Side-chain swaps in a minibinder against the sulfur reduction protein DsrE

The target, DsrE from Secundilactobacillus folii: MIHRKEVTKLKILFHIDDPAKWTHLQSNITNALAAQPSTAIVVVANGSGIQAYLTAEAKQFMANHQTVEFDSCRNSMKSHHITADQVAGTKIVPVGVLRIAELQSNGFAYIKL

The starting minibinder, 65 residues long: MSDEEMSEDELWAYAREKFKRIAKPMGEVSPELYERVIEALEAEDIEAFEEALEALIEEYNKARQ

Co-folded model of the target and the binder:
Amino acid sequence: MIHRKEVTKLKILFHIDDPAKWTHLQSNITNALAAQPSTAIVVVANGSGIQAYLTAEAKQFMANHQTVEFDSCRNSMKSHHITADQVAGTKIVPVGVLRIAELQSNGFAYIKL
Amino acid sequence: MSDEEMSEDELWAYAREKFKRIAKPMGEVSPELYERVIEALEAEDIEAFEEALEALIEEYNKARQ
Repeated sequence: MIHRKEVTKLKILFHIDDPAKWTHLQSNITNALAAQPSTAIVVVANGSGIQAYLTAEAKQFMANHQTVEFDSCRNSMKSHHITADQVAGTKIVPVGVLRIAELQSNGFAYIKL
Repeated sequence: MSDEEMSEDELWAYAREKFKRIAKPMGEVSPELYERVIEALEAEDIEAFEEALEALIEEYNKARQ
């Protein structure tokens, strides 16, 4: 039988509620994946943070990091008049803070920027 | 149908079921904030729910340092 080392998978959730933090978020994601490429990463944007997804920079970053799950809070989208097409490629969730609680219950480390 | 087809009743049933299943350890850190989330779920008050749950999450993570 072939011996295999099981790599313990690091699981990180990034909470962004301020679009000005997006560049810092990109750096944190890049560094986490450089340190351990198998890291499971979920980003949850709520409040005004939902606006971070709308720039060309963010869309290019997301397209280049398809192993990362980028989540959009539907209530925040409604409050900011953001349509599903404007956040295409993200996972729309009913309530962002509830998604955060769910991820933490599943062992994701919580990092708020 | 799209994800926009979730009715308000479906949203609140989903939120109540999911929160009660997953947030018990957070209630151990702050029973007061946990009760505020429950009250907001019963009132179906989305703003109160988001505010109370976010505060509970922050207290939970502060306690884990």

The site centres on a target helix bearing V97, L98, I100, A101, E102, Q104 and S105. Target I92 through V95 lead into it, with R74 and N75 on one flank and H15, Y110 and K112 on another. The binder meets this surface with helix 1, helix 3 and its N-terminal loop.

All structures and effects come from computing and comparing predicted interfaces, and none is measured. Every swap is in the binder, and each mutant is made from and compared with the best design so far, called the template.

1. Is predicted binding preserved, improved, or reduced following L53D? Greatly reduced. Binder L53, in helix 3, rests against target V97 and L98, and with aspartate the binder cannot be placed reliably. The likely cause is the cost of burying a charge against these nonpolar side chains. The starting design remains the template.

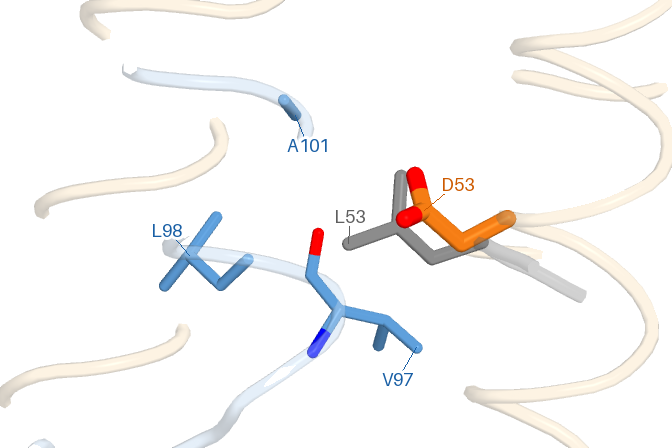
Binder swap L53D, with the old side chain in gray, the new one in orange, and target V97, L98 and A101 in blue. Here and below, any dashes link polar atoms that lie close in one sampled model; the description keeps to bonds found in a majority of the models.

2. What is the net effect on modelled binding when the template is altered to give D3Y/M26Y? A net gain. Loop residue 3 trades its salt bridge to target R74 for a backbone hydrogen bond, and its new ring lies against target I92 and P94. Binder E4 and M6 also pick up contacts, while Y26 in helix 1 touches target A101 as methionine did. A better seated loop may explain the gain, though neither swap is tested alone. This mutant becomes the template.

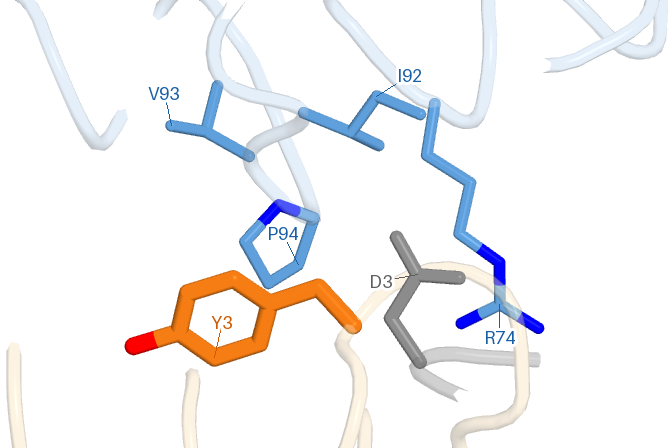
Binder swap D3Y with target R74, I92, V93 and P94.

3. Is Y3H/L11K/L53Q likely to strengthen binding? No, it is predicted to weaken it greatly. No dependable bound structure emerges. The swaps shrink the loop's ring, add a charge near target P94 and V95, and put an amide where leucine met target V97 and L98. The last echoes the polar swap in mutant 1, but any of them could contribute.

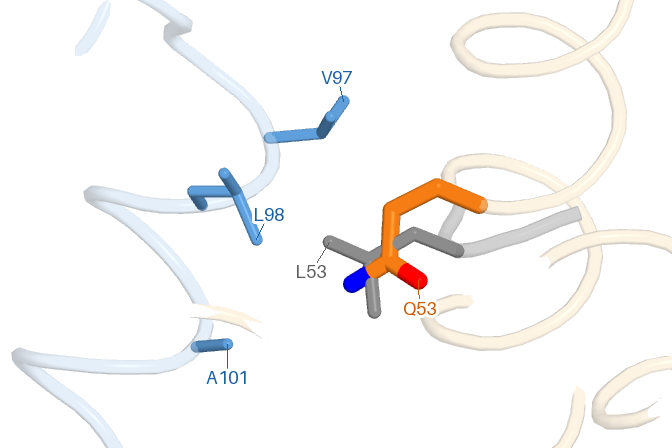
Binder swap L53Q with target V97, L98 and A101.

4. Does Y14I/I46N/I57W preserve, improve, or reduce predicted binding? It reduces it sharply. In helix 1, Y14 covers target P94 and L98, whereas I14 only grazes P94. In helix 3, binder N46 hydrogen-bonds to target N75, and W57 adds packing against target Q104. These new contacts apparently fail to offset lost aromatic cover, crowding by tryptophan, or both.

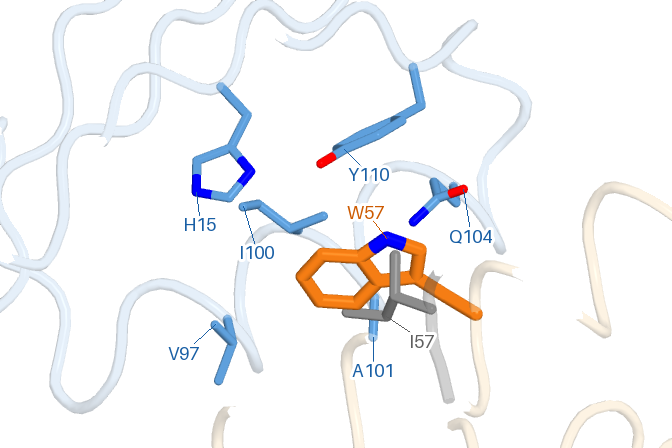
Binder swap I57W with target H15, V97, I100, A101, Q104 and Y110.

5. What net effect on binding is computed for I57L/E58V? Essentially none. Leucine keeps target I100 and A101 but lets go of V97 and Y110, and valine cannot replace the salt bridge from binder E58 to target K112. Binder Y26 gains a hydrogen bond to the backbone of target A101. The lost contacts seem dispensable or compensated, and the template stays.

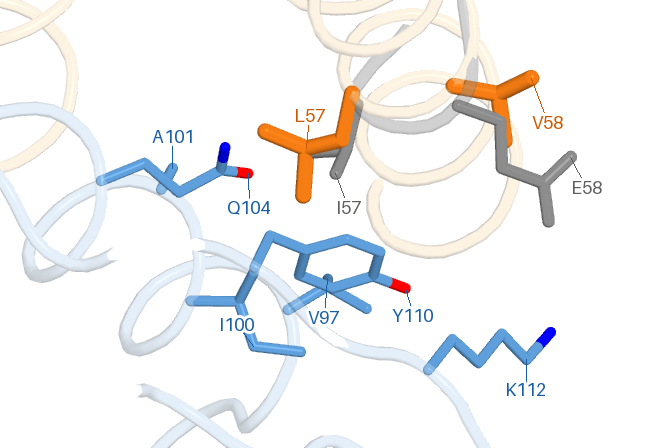
Binder swaps I57L/E58V with target V97, I100, A101, Q104, Y110 and K112.

6. Is Y3R/E4D/L53I likely to strengthen binding? No, the prediction is roughly neutral. Binder R3 keeps the backbone hydrogen bond to target R74, although positions 3 and 4 stop packing against target I92. Binder I53 retains target V97 but not L98, suggesting some tolerance for another nonpolar shape. New hydrogen bonds from binder Y26 and I57 may balance the losses. The swaps are not kept.

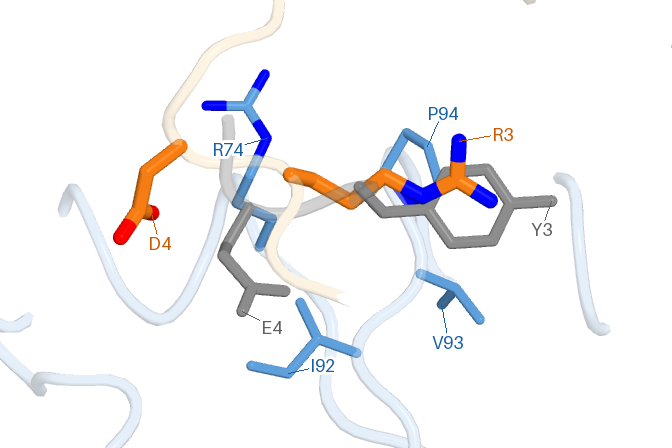
Binder swaps Y3R/E4D with target R74, I92, V93 and P94.

7. Is modelled binding preserved, improved, or reduced following E4A? Preserved. Alanine touches target I92 just as glutamate does, so this loop position appears to need neither length nor charge. The template keeps E4.

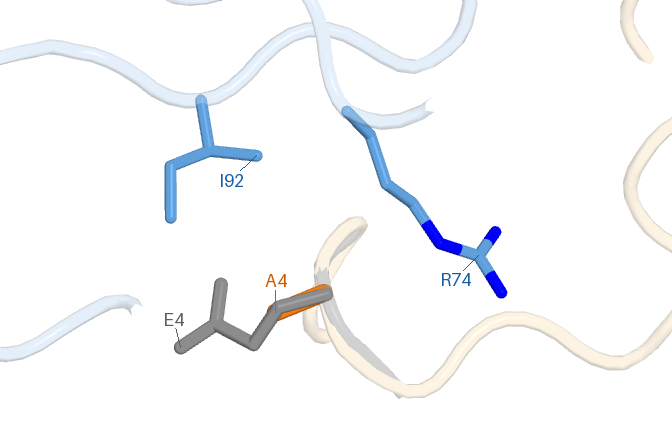
Binder swap E4A with target R74 and I92.

8. What is the predicted net effect on binding of E4A/Y14W? A net loss. Binder W14 still meets target P94 and L98, and binder L11 and F19 gain contacts there, so the contacts do not explain the result. Since E4A alone is neutral, tryptophan is the probable cause, perhaps because its larger ring fits less well.

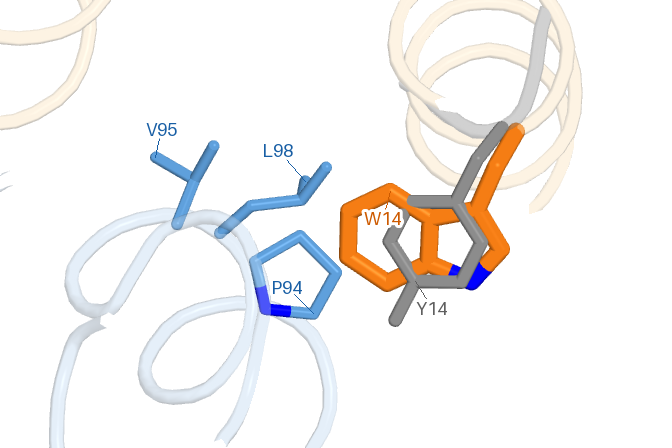
Binder swap Y14W with target P94, V95 and L98.

9. Is E4A/K18A/Y26F likely to strengthen binding? No, it is expected to weaken it. In helix 1, A18 still touches target L98 but loses lysine's packing and salt bridge with target E102. Binder F26 stays against target A101, though without a hydroxyl for hydrogen bonding. With E4A neutral alone, the lost bridge is a plausible cause, but its effect cannot be separated from that of Y26F.

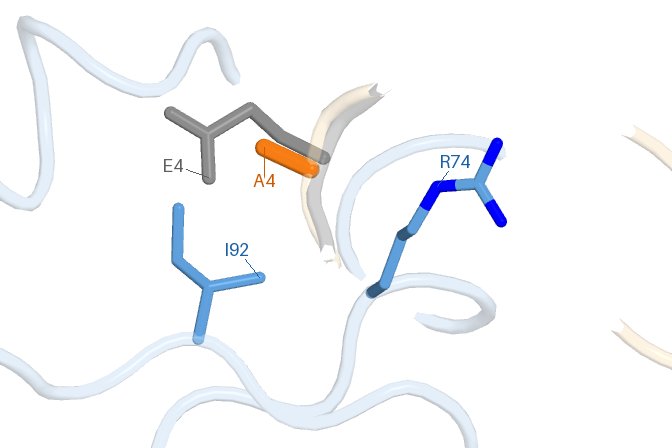
Binder swap E4A beside target R74 and I92.

10. Is computed binding preserved, improved, or reduced following M6R/I22V/Y26N? Greatly reduced. Binder R6 only brushes target P94 and lacks the backbone hydrogen bond that M6 makes to target R74. The shorter V22 no longer reaches target E102, and binder N26 loses touch with target A101. Neighbouring loop contacts also go, suggesting that the loop and helix 1 loosen together.

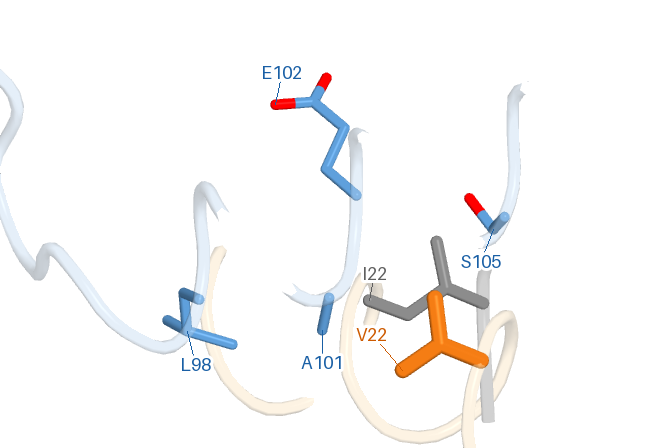
Binder swap I22V with target L98, A101, E102 and S105.

11. What is the net effect on predicted binding when the template is altered to give L11R/Y14H/L53M? A large net loss. Neither R11 nor H14 in helix 1 holds a steady contact, so tyrosine's cover of target P94 and L98 is gone. Binder M53 keeps only target V97, and the loop loses its hydrogen bonds to target R74. As in mutant 4, lost packing at position 14 is a suspect, though it is not isolated.

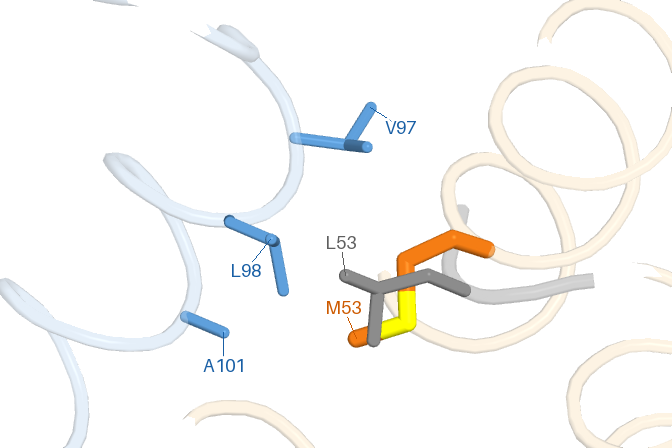
Binder swap L53M with target V97, L98 and A101.

12. Is E4D/L53E/Y60E likely to strengthen binding? No, predicted binding is far weaker. The complex is too uncertain for new contacts to be read. Acidic side chains replace the leucine on target V97 and L98 and the tyrosine on target Q104. Since E4D is tolerated in mutant 6 and L53D is harmful alone, charge at position 53 is the likeliest cause.

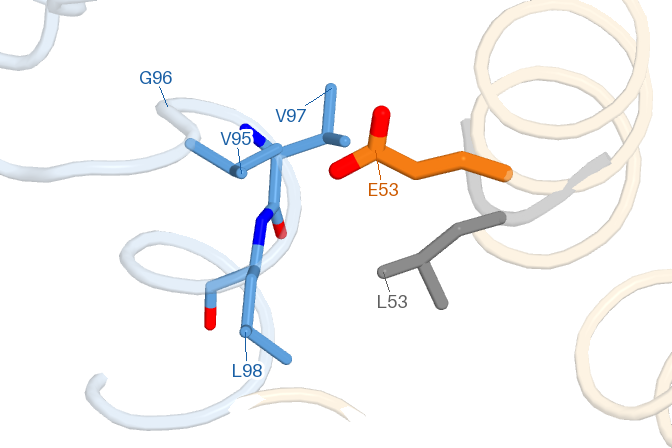
Binder swap L53E, laid onto the template's pose, with target V95, G96, V97 and L98.

13. Is predicted binding preserved, improved, or reduced following E54L? Improved. In helix 3, E54 forms a salt bridge with target K112 but also sits near the negative charge of target D17. Leucine instead settles against target H15, and binder L53 now reaches target A101. Relief of repulsion and new packing probably outweigh the lost bridges from binder E54 and E58. This mutant becomes the template.

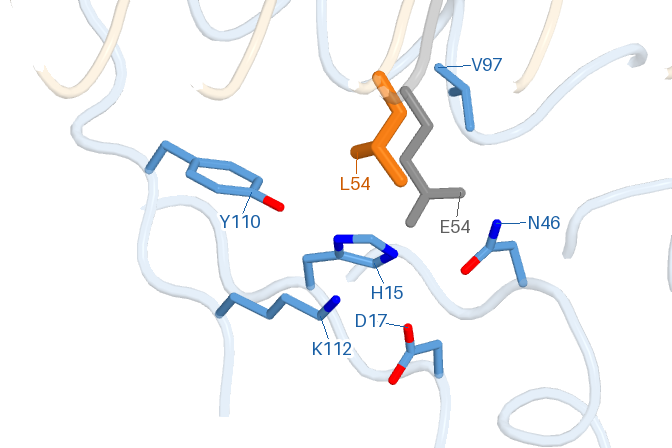
Binder swap E54L with target H15, D17, N46, V97, Y110 and K112.

14. What net effect on binding is modelled for L53V/I57F/E58D? A large net loss. The smaller V53 keeps target V97 but gives up L98 and A101. Binder F57 loses target Y110 and the backbone hydrogen bond to target Q104, while binder D58 makes no lasting contact. Shrinking one central side chain and enlarging another may unsettle helix 3, though the shares of each are unknown.

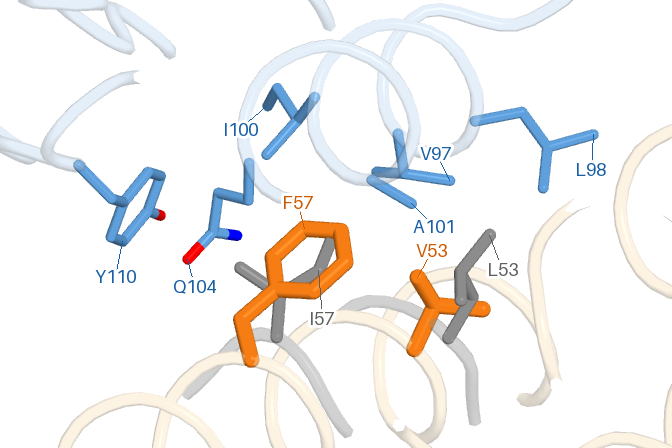
Binder swaps L53V/I57F with target V97, L98, I100, A101, Q104 and Y110.

15. Is A15I/L53M/A55G likely to strengthen binding? No, it is predicted to be about neutral. In helix 1, I15 reaches target V95 and L98, where alanine only skims L98. Binder M53 loses that leucine but keeps target V97 and A101, and position 55 stays off the interface. The changes may cancel or each be small, and none is carried forward.

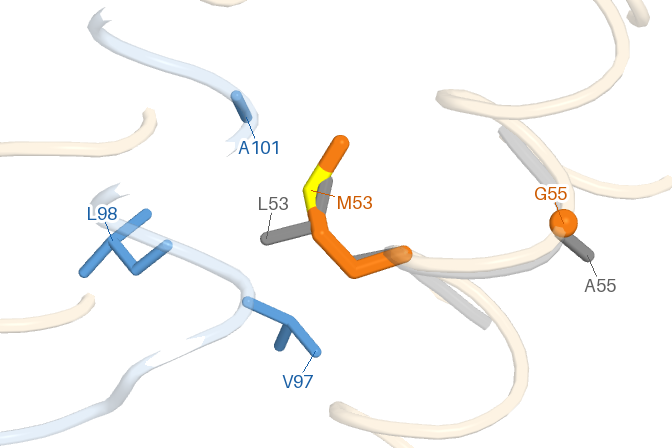
Binder swaps L53M/A55G with target V97, L98 and A101.

16. Does I22K/L54F/E58L preserve, improve, or reduce computed binding? It reduces it greatly. Binder K22 hydrogen-bonds to target N106 but leaves target A101, which binder L53 also loses. Binder F54 spreads over target H15, V97 and K112, and position 58 remains marginal. Uncovering target A101 may be costly, or the larger ring may displace helix 3.

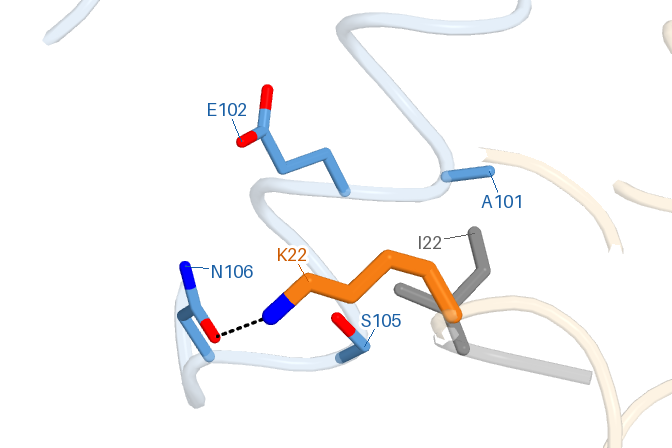
Binder swap I22K with target A101, E102, S105 and N106.

17. What is the predicted net effect on binding of L53M alone? No appreciable effect. Methionine holds target V97 and A101 but not L98, while binder F49 and L54 gain contact with target V97. A flexible nonpolar chain seems an adequate substitute, which points to the helix 1 swaps in mutant 11, although the template there differs. Binder L53 is retained.

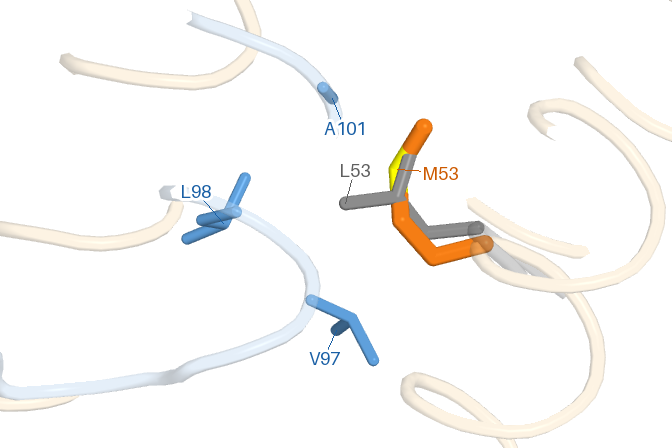
Binder swap L53M beside target V97, L98 and A101.

18. Is Y14F/E58Q/Y60L likely to strengthen binding? Yes, that is the prediction. Binder F14 covers target P94 and L98 without a hydroxyl, and binder L60 takes over tyrosine's contact with target Q104. The uncharged Q58 only skims target Y110, while binder R64 gains a hydrogen bond to the backbone of target Q104. The contacts change too little to explain the gain clearly, and no swap is isolated. All three are kept.

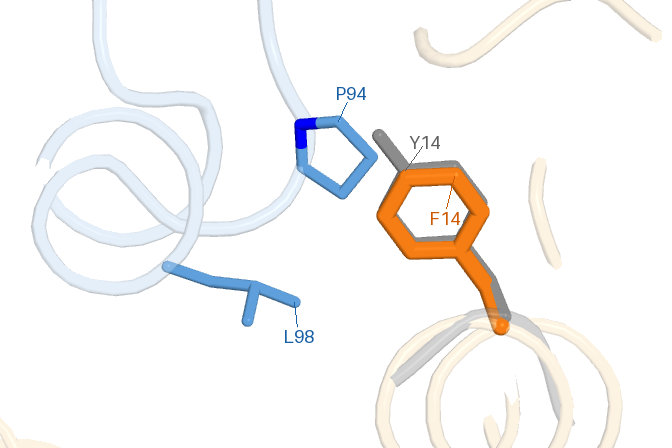
Binder swap Y14F with target P94 and L98.

The best design overall is mutant 18, which carries D3Y/Y14F/M26Y/E54L/E58Q/Y60L. Its interface is modelled with confidence, and it is predicted to bind far better than the starting design.

Its sequence: MSYEEMSEDELWAFAREKFKRIAKPYGEVSPELYERVIEALEAEDIEAFEEALLALIQELNKARQ

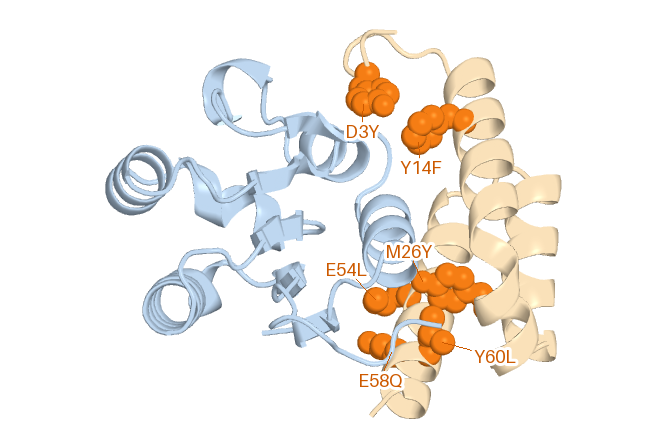
The whole final complex, with the target in pale blue, the binder in pale orange, and side chains that differ from the start as orange spheres.

The predictions favor a binder that covers target V97, L98, I100 and A101 with medium-sized nonpolar side chains: leucine or methionine at binder position 53, and isoleucine or perhaps leucine at 57. At binder position 54, beside target H15 and D17, they prefer leucine to glutamate. In helix 1, the favored designs place phenylalanine or tyrosine at 14 over target P94 and L98, lysine at 18 beside target E102, and I22 and Y26 against target A101. In the loop, binder Y3 and M6 lie on target P94 and make backbone hydrogen bonds to target R74, while positions 4 and 58 appear permissive.

The predictions argue most clearly against charge at binder position 53, and also against tryptophan at 14. On the less certain evidence of combined swaps, they disfavor glutamine at 53, isoleucine or histidine at 14, aromatic bulk at 57, removing the lysine at 18, and polar replacements at 22 or 26 that uncover target A101.